Client: The target is a YCII-related domain-containing protein from the Terrabacteria group.

Target sequence: MKYALLIYAAPGTSPLPDAELGEAWVAYGRSAKQAGILLGAEQLAGADTATSVRVRGGERLLTDGPFLETKEHLLGFFLIDVPDLDTALEWAARMPNTAYGVTEVRAVRTGTRWQAALA

Starting minibinder: GEKTFSSVIELIRDLNENAEEYIKEFRALRKKGGFLPETFFVEVKDAEEAKRLADYLASQIKGAMNLGPNEKVEAELVEKDGKLYLKLEVKKVN

Co-folded model of the target and the binder:
């Protein structure tokens, strides 16, 4: 079963310096790859670089910054393939950010028209 | 068991490399009413670094070993052979 692990933390709250935090993420990602469960992962640029797009009345509306104004910003994501939710939660609990931020675990929908069209 | 690391990153690498084994062993022992006694020592520069990292590393150990509400990680600053270590010990909650 596929799960998205959505990685959140507030800026400047990591107890690790950036270099060590980067190495911690490398160690995590390598373990996921070696376990054969990693489908993909991306680290996002800072939330201050985000642009939100809407179309209303035929007009394109652009807003600087993330869509949601929250203390914890979306930093990146993993996509994993594991047997069940309990396994996905175990992988999420091992993430470097969970001691000071949060990881949202969300199942990927299966059998969608989009997946069938792009197969 | 007992492991000593010269840096935080070495501990984090060990936790990631061995998490599946830790979880497997803990599940087996938990079914028998036991637990896996593990102790980690990490060299730190000073007491401020130990204080800054104690909760973080305890959380990382909890995740890597899938510790439940009946287990905890206790942190203690110790000195050995002229070096400072953060001692992180897995214990049962009384």
């Amino acid at each position: 079963m596929k799960y998205a692990l959505l990685i959140y933390a507030a800026p400047g709250t990591s107890p690790l310096p950036d270099a060590e935090l980067g190495e911690a993420w490398v160690a995590y990602g390598r373990s996921a790859k070696q376990a054969g469960i990693l489908l993909g992962a991306e680290q996002l640029a800072g939330a201050d670089t985000a642009t939100s797009v809407r179309v209303r009345g035929g007009e394109r509306l652009l807003t600087d910054g993330p869509f949601l104004e929250t203390k914890e910003h979306l930093l990146g994501f993993f996509l994993i393939d594991v047997p069940d939710l309990d396994t996905a939660l175990e992988w999420a609990a091992r993430m470097p950010n969970t001691a000071y931020g949060v990881t949202e675990v969300r199942a990927v929908r299966t059998g969608t028209r989009w997946q069938a069209a792009l197969a | 068991g007992e492991k000593t690391f010269s840096s935080v990153i070495e501990l984090i690498r060990d936790l990631n490399e061995n998490a599946e084994e830790y979880i497997k062993e803990f599940r087996a022992l938990r079914k028998k009413g036991g637990f896996l006694p593990e102790t980690f020592f990490v060299e730190v520069k000073d007491a401020e670094e130990a204080k800054r990292l104690a909760d973080y590393l305890a959380s990382q150990i909890k995740g890597a070993m899938n510790l439940g509400p009946n287990e905890k990680v206790e942190a203690e600053l110790v000195e050995k052979d002229g070096k400072l270590y953060l001692k992180l010990e897995v214990k049962k909650v009384n």

Consultant: None of these binders has been made or tested; their structures and binding outcomes are all computed.

Client: What do the binder swaps Arg27Lys/Gly63Ala do?

Consultant: Predicted binding is improved, and this mutant becomes the template. In helix 1, Lys27 keeps the salt bridge that arginine makes with the target's Glu90. In helix 2, Gly63 only grazes the target's Ala93 and Arg94, whereas alanine rests against both. Its methyl group may fill a gap and steady the helix, though neither swap is assessed alone.

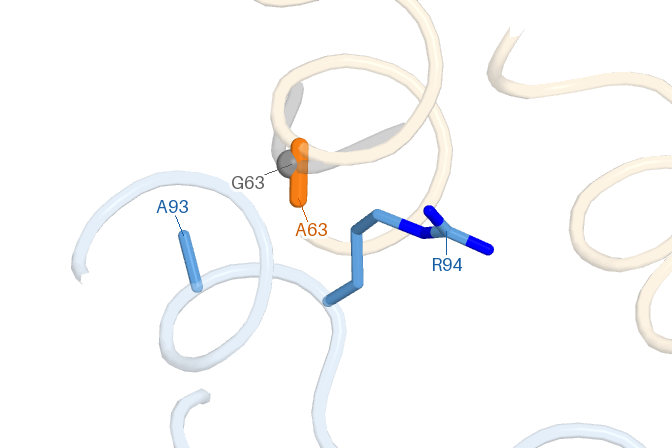
Gly63Ala beside the target's Ala93 and Arg94, with the old side chain gray, the new one orange and target residues blue. In every panel, a dashed line is a polar contact in that particular model; the text counts only contacts that most of the models share.

Client: What about Asn16Ile/Tyr56His on that template?

Consultant: Predicted binding is much weaker. In helix 1, Ile16 extends asparagine's contact with the target's Ala27 to Ala24 and Tyr28. In helix 2, Tyr56 lies against the target's Pro15, Leu16, Pro96, Ala99 and Tyr100, and hydrogen-bonds to the Pro96 backbone. Histidine loses Leu16 and Pro96, perhaps being too small and polar for this hydrophobic patch. The binder's Gln60 also loses its hydrogen bond to the target's Met95 backbone.

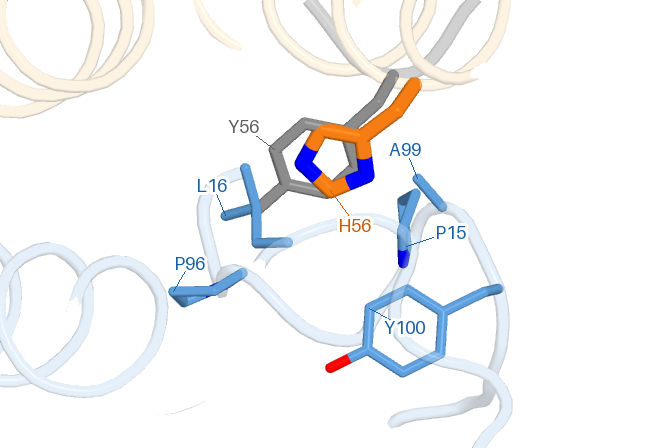
Tyr56His with the target's Pro15, Leu16, Pro96, Ala99 and Tyr100.

Client: How does Ile9Tyr/Ala63Ile fare?

Consultant: It is far less likely to bind, by the model, which cannot place it reliably on the target. In the template, Ile9 in helix 1 sits against the target's Glu23 and Ala24, and Ala63 against Ala93 and Arg94. Either larger side chain could disturb the fit, but there are no dependable new contacts to judge by.

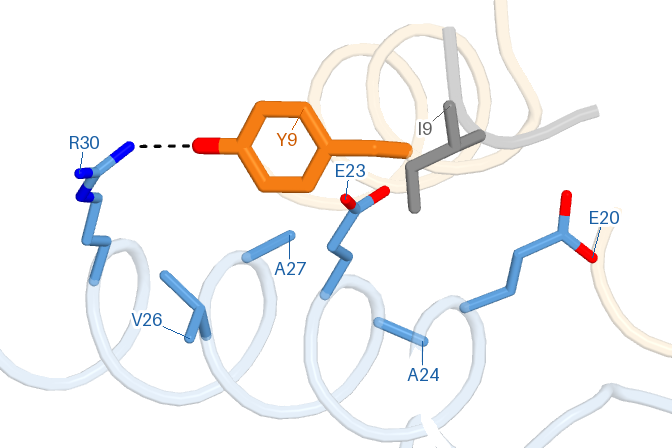
Ile9Tyr near the target's Glu20, Glu23, Ala24 and Ala27.

Client: And Ala63Asn/Asn66Pro?

Consultant: This pair is predicted to impair binding severely. Asn63 keeps alanine's contacts and adds a hydrogen bond to the target's Ala93 backbone. However, the binder's loop residue Asn66 hydrogen-bonds to the target's Glu90, and proline, which has no donor, makes no lasting contact. The Gln60 hydrogen bond goes too. Those losses may outweigh the new bond.

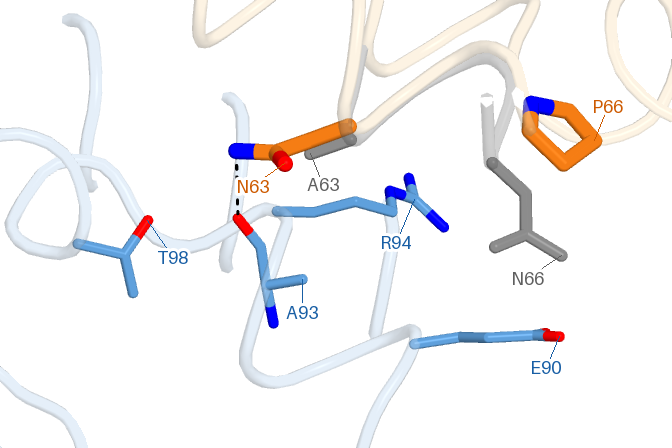
Ala63Asn/Asn66Pro with the target's Glu90, Ala93, Arg94 and Thr98.

Client: What happens with Glu20Tyr/Ala64Val?

Consultant: Predicted binding is reduced. The binder's Glu20, in helix 1, brushes the target's Ala35 and Trp91, while tyrosine finds no stable partner. In helix 2, Val64 turns alanine's faint touch on the target's Arg94 into proper contact. These small shifts don't clearly explain the decline, though valine generally suits helices less well than alanine.

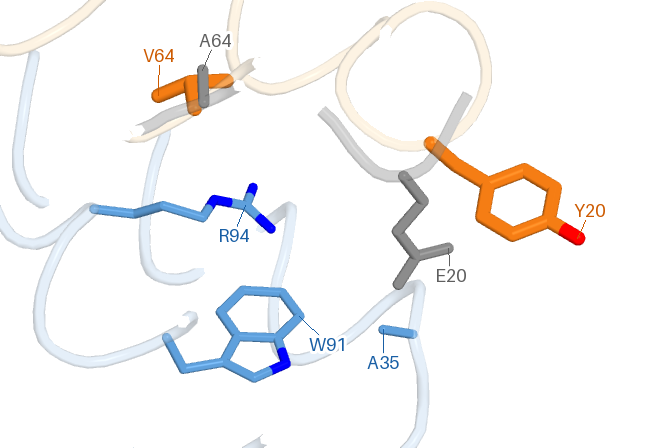
Glu20Tyr/Ala64Val with the target's Ala35, Trp91 and Arg94.

Client: What does the model make of Asn16Ile/Tyr56Trp?

Consultant: It predicts much weaker binding. Ile16 touches the target's Tyr28 as well as Ala27. Trp56 keeps the hydrogen bond to the target's Pro96 and most of tyrosine's contacts, but loses Ala99, and the Gln60 hydrogen bond disappears. The larger ring may fit awkwardly. Yet Asn16Ile also accompanies His56, so burying isoleucine in place of a polar residue could contribute to both declines.

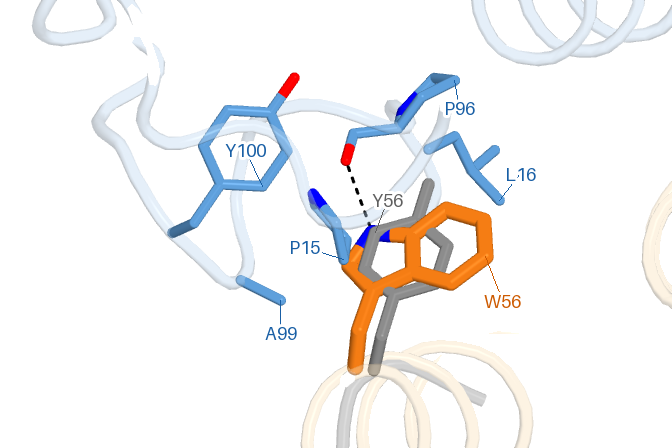
Tyr56Trp among the target's Pro15, Leu16, Pro96, Ala99 and Tyr100.

Client: Where does Arg52Lys/Ala63Arg come out?

Consultant: Predicted binding is sharply reduced, and the binder's position becomes uncertain. In the template, Arg52 in helix 2 hydrogen-bonds to the target's Pro15 backbone, which the shorter lysine might not reach. Arg63 would replace a methyl group with a positive side chain beside the target's Arg94, where repulsion is plausible. Both explanations are conjecture.

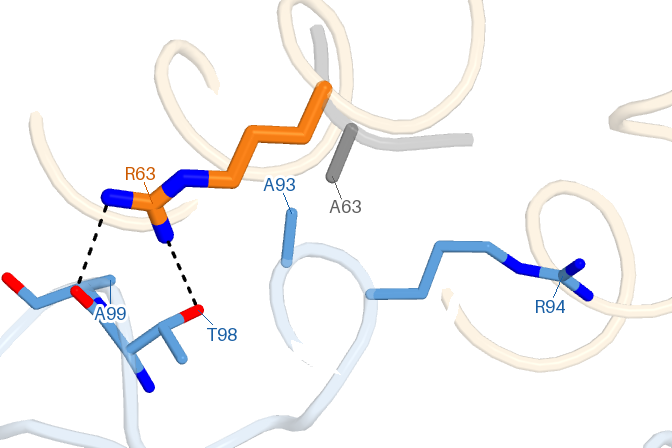
Ala63Arg near the target's Ala93, Arg94, Thr98 and Ala99.

Client: How about Ala19Glu/Ser59Val?

Consultant: This mutant is much less likely to bind, by the model. In helix 1, Glu19 keeps alanine's contact with the target's Arg94 and adds a salt bridge. In helix 2, Val59 sits against the target's Ala99, which serine only skims. The binder's Asn66 loses its hydrogen bond to the target's Glu90, but the contacts hardly explain so large a drop. An added salt bridge is no guarantee, since charged groups must give up water to pair.

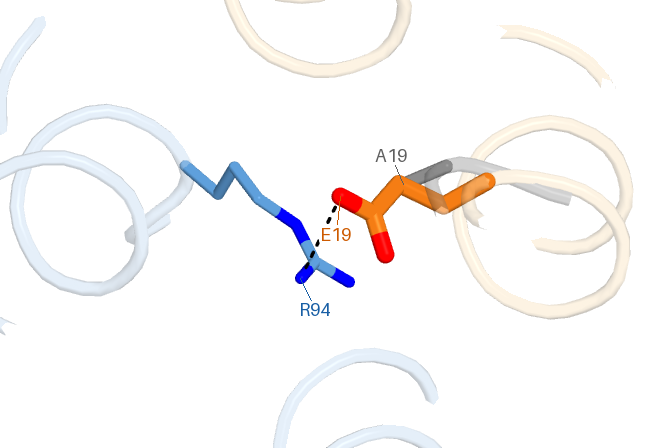
Ala19Glu beside the target's Arg94.

Client: What is the result for Arg13Pro/Glu20Val?

Consultant: Predicted binding is far weaker, with no trustworthy arrangement of the complex. Proline cannot replace Arg13's salt bridge to the target's Glu23 and, lacking a backbone amide hydrogen, probably distorts helix 1. Valine replaces the binder's Glu20, only a marginal contact in the template. Proline is the likelier cause, but the swaps aren't separated.

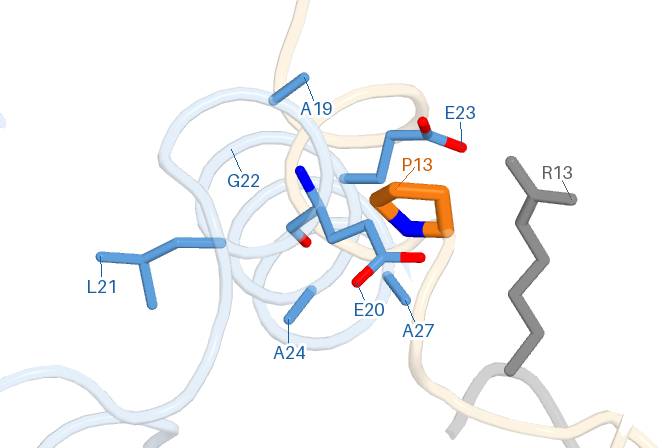
Arg13Pro, laid onto the template's pose, near the target's Glu20, Glu23, Ala24 and Ala27.

Client: And Ile12Leu/Gln60Ile?

Consultant: These swaps are predicted to impair binding greatly. Leu12, in helix 1, meets the target's Ala24 just as isoleucine does. Ile60, in helix 2, cannot make glutamine's hydrogen bond and only brushes the target's Met95 and Ala99. The binder's Tyr56 also loses its fit against the target's Pro96, and Ala63 against Arg94, suggesting that helix 2 sits less snugly.

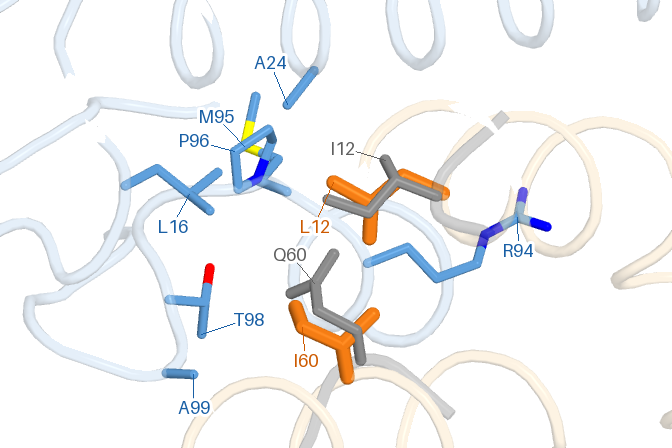
Ile12Leu/Gln60Ile with the target's Ala24, Met95, Pro96 and Ala99.

Client: What comes of Tyr56Met/Gln60Val?

Consultant: Predicted binding is heavily reduced. Met56 still reaches the target's Pro15, Leu16 and Ala99, but loses Pro96, Tyr100 and the backbone hydrogen bond. Val60 gives up glutamine's bond to the target's Met95 and makes no persistent contact. A flexible chain may cover the patch less well than a ring, and a branched hydrophobic residue again seems a poor substitute for Gln60.

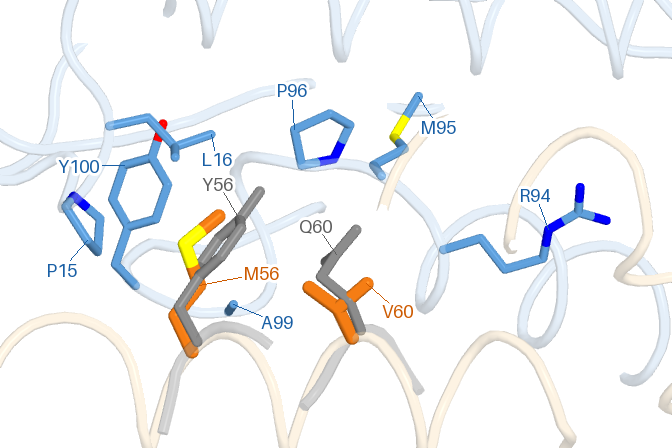
Tyr56Met/Gln60Val with the target's Pro15, Leu16, Met95, Pro96, Ala99 and Tyr100.

Client: What about Arg13Gln/Ala63Tyr?

Consultant: It is less likely to bind, by the model. Neutral Gln13 loses the salt bridge to the target's Glu23, only skimming it and Ala27. Tyr63 keeps alanine's contacts with the target's Ala93 and Arg94, so a large residue can be accommodated there. The binder's Asn16 gains a backbone hydrogen bond to the target's Ser31, but the Gln60 and Asn66 hydrogen bonds vanish. The lost polar contacts plausibly account for the decline.

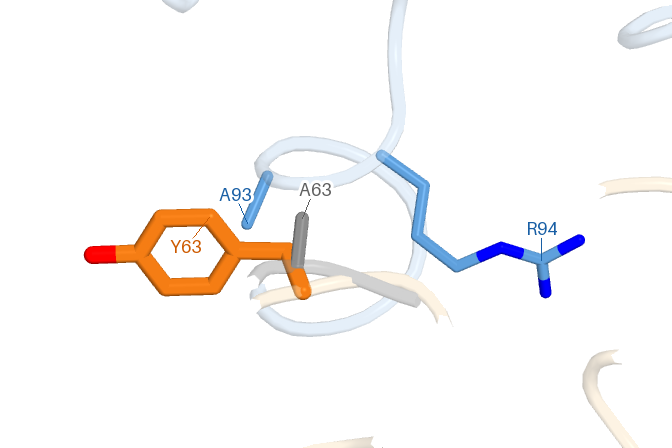
Ala63Tyr beside the target's Ala93 and Arg94.

Client: How does Ile23Leu/Leu53Phe do?

Consultant: Predicted binding is much weaker. The binder's Ile23, in helix 1, has no regular target contact, and leucine just grazes the target's Glu90. In helix 2, Phe53 keeps leucine's contact with the target's Pro15 and adds Leu16. The contacts don't explain the loss; either swap might disturb the binder's own core.

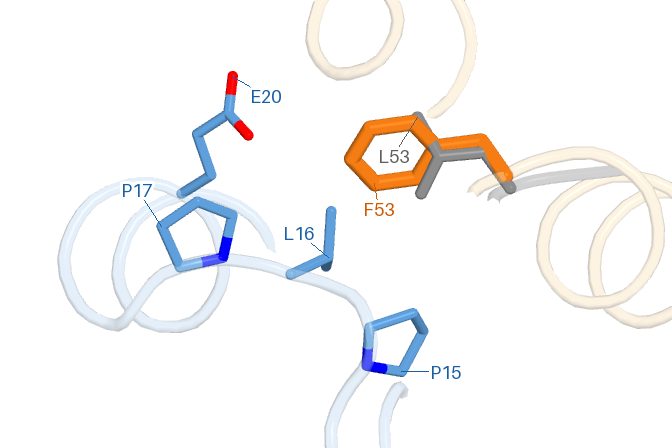
Leu53Phe near the target's Pro15, Leu16, Pro17 and Glu20.

Client: And Leu36Lys/Tyr56Phe?

Consultant: The pair is predicted to improve binding, and this mutant becomes the template. Position 36, in a binder loop, has no lasting target contact with either residue. Phe56 loses the hydrogen bond to the target's Pro96 and the contact with Tyr100, but still lies against Pro15, Leu16, Pro96 and Ala99. The binder's Asn16 gains a backbone hydrogen bond to the target's Ser31. The ring seems to matter more than the hydroxyl, although the gain could come from either swap.

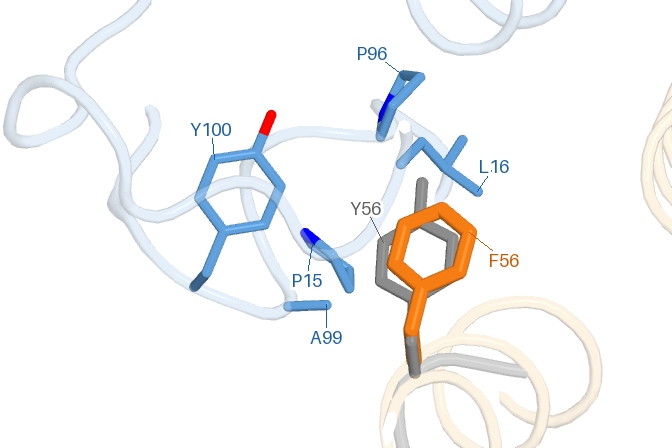
Tyr56Phe with the target's Pro15, Leu16, Pro96, Ala99 and Tyr100.

Client: What does Ile12Ala/Leu53Phe do to this template?

Consultant: Predicted binding is greatly reduced. Ala12 appears too short to keep isoleucine's contact with the target's Ala24, and Phe53 trades the target's Pro15 for Leu16. Asn16's bond to the target's Ser31 is lost as well. Both mutants carrying Phe53 fall steeply, which casts suspicion on it without isolating it.

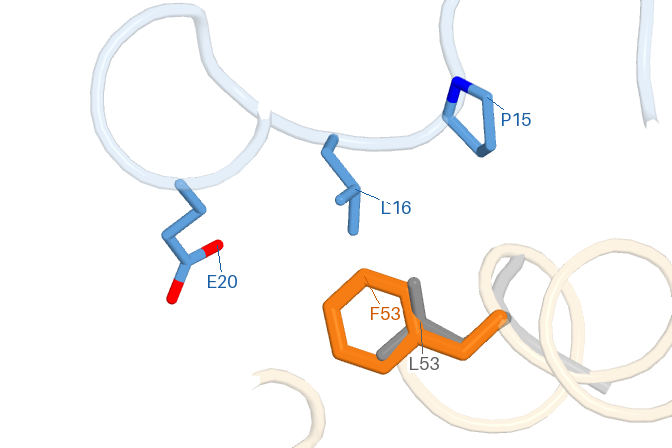
Leu53Phe beside the target's Pro15, Leu16 and Glu20.

Client: What about Asp14Tyr/Asp46Ser?

Consultant: This mutant is more likely to bind, by the model, and becomes the template. Neither position 14, in helix 1, nor position 46, in a loop, is in steady contact with the target before or after, so contacts don't explain the gain. Removing negative charge might suit the acidic target residues nearby, or might affect the binder's own fold.

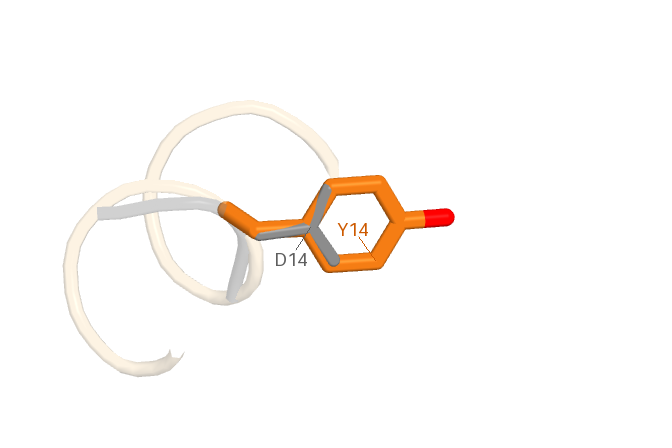
Asp14Tyr, with no target residue close enough to be drawn.

Client: Which design is best overall?

Consultant: That last template, which carries Asp14Tyr/Arg27Lys/Leu36Lys/Asp46Ser/Tyr56Phe/Gly63Ala. Its predicted binding is far stronger than the starting design's, and its interface is modelled with confidence.

Final sequence: GEKTFSSVIELIRYLNENAEEYIKEFKALRKKGGFKPETFFVEVKSAEEAKRLADFLASQIKAAMNLGPNEKVEAELVEKDGKLYLKLEVKKVN

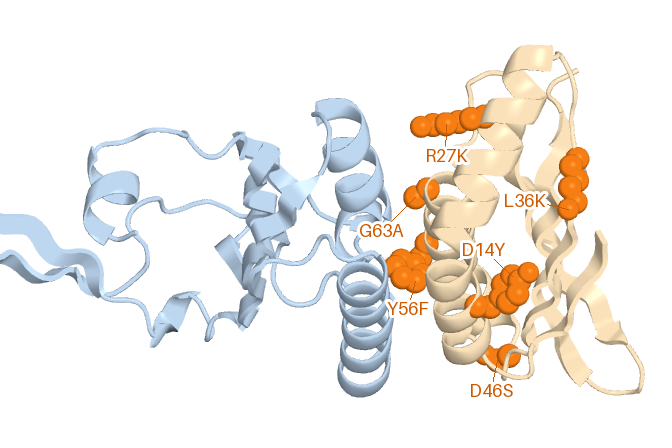
The whole final complex, with the target pale blue, the binder pale orange and side chains that differ from the start as orange spheres.

Client: So what does this target want from a binder?

Consultant: The predictions favor hydrophobic contacts along both helices, supported by polar ones. In the binder's helix 1, they favor isoleucine at 9 against the target's Glu20 and Glu23, and at 12 against Ala24. Positive residues at 13 and 27 pair with the target's Glu23 and Glu90. The binder's Asn16 lies against the target's Ala27 and Tyr28 and hydrogen-bonds to Ser31 and Arg94. A small Ala19 also meets the target's Arg94, and the binder's Glu20 rests on the target's Trp91.

In helix 2, they favor Arg52 and Leu53 against the target's Pro15, a phenyl ring at 56 on the target's Pro15, Leu16, Pro96 and Ala99, and alanine at 63 against the target's Ala93 and Arg94. Gln60 and Asn66 look worth keeping, though their hydrogen bonds are not evident in the final model.

Since every swap comes paired, the cautions are tentative. The predictions disfavor proline at 13 or 66, losing the charge at 13, isoleucine at 16, phenylalanine at 53, histidine, tryptophan or methionine at 56, branched hydrophobic residues at 60, and going larger than alanine at 63.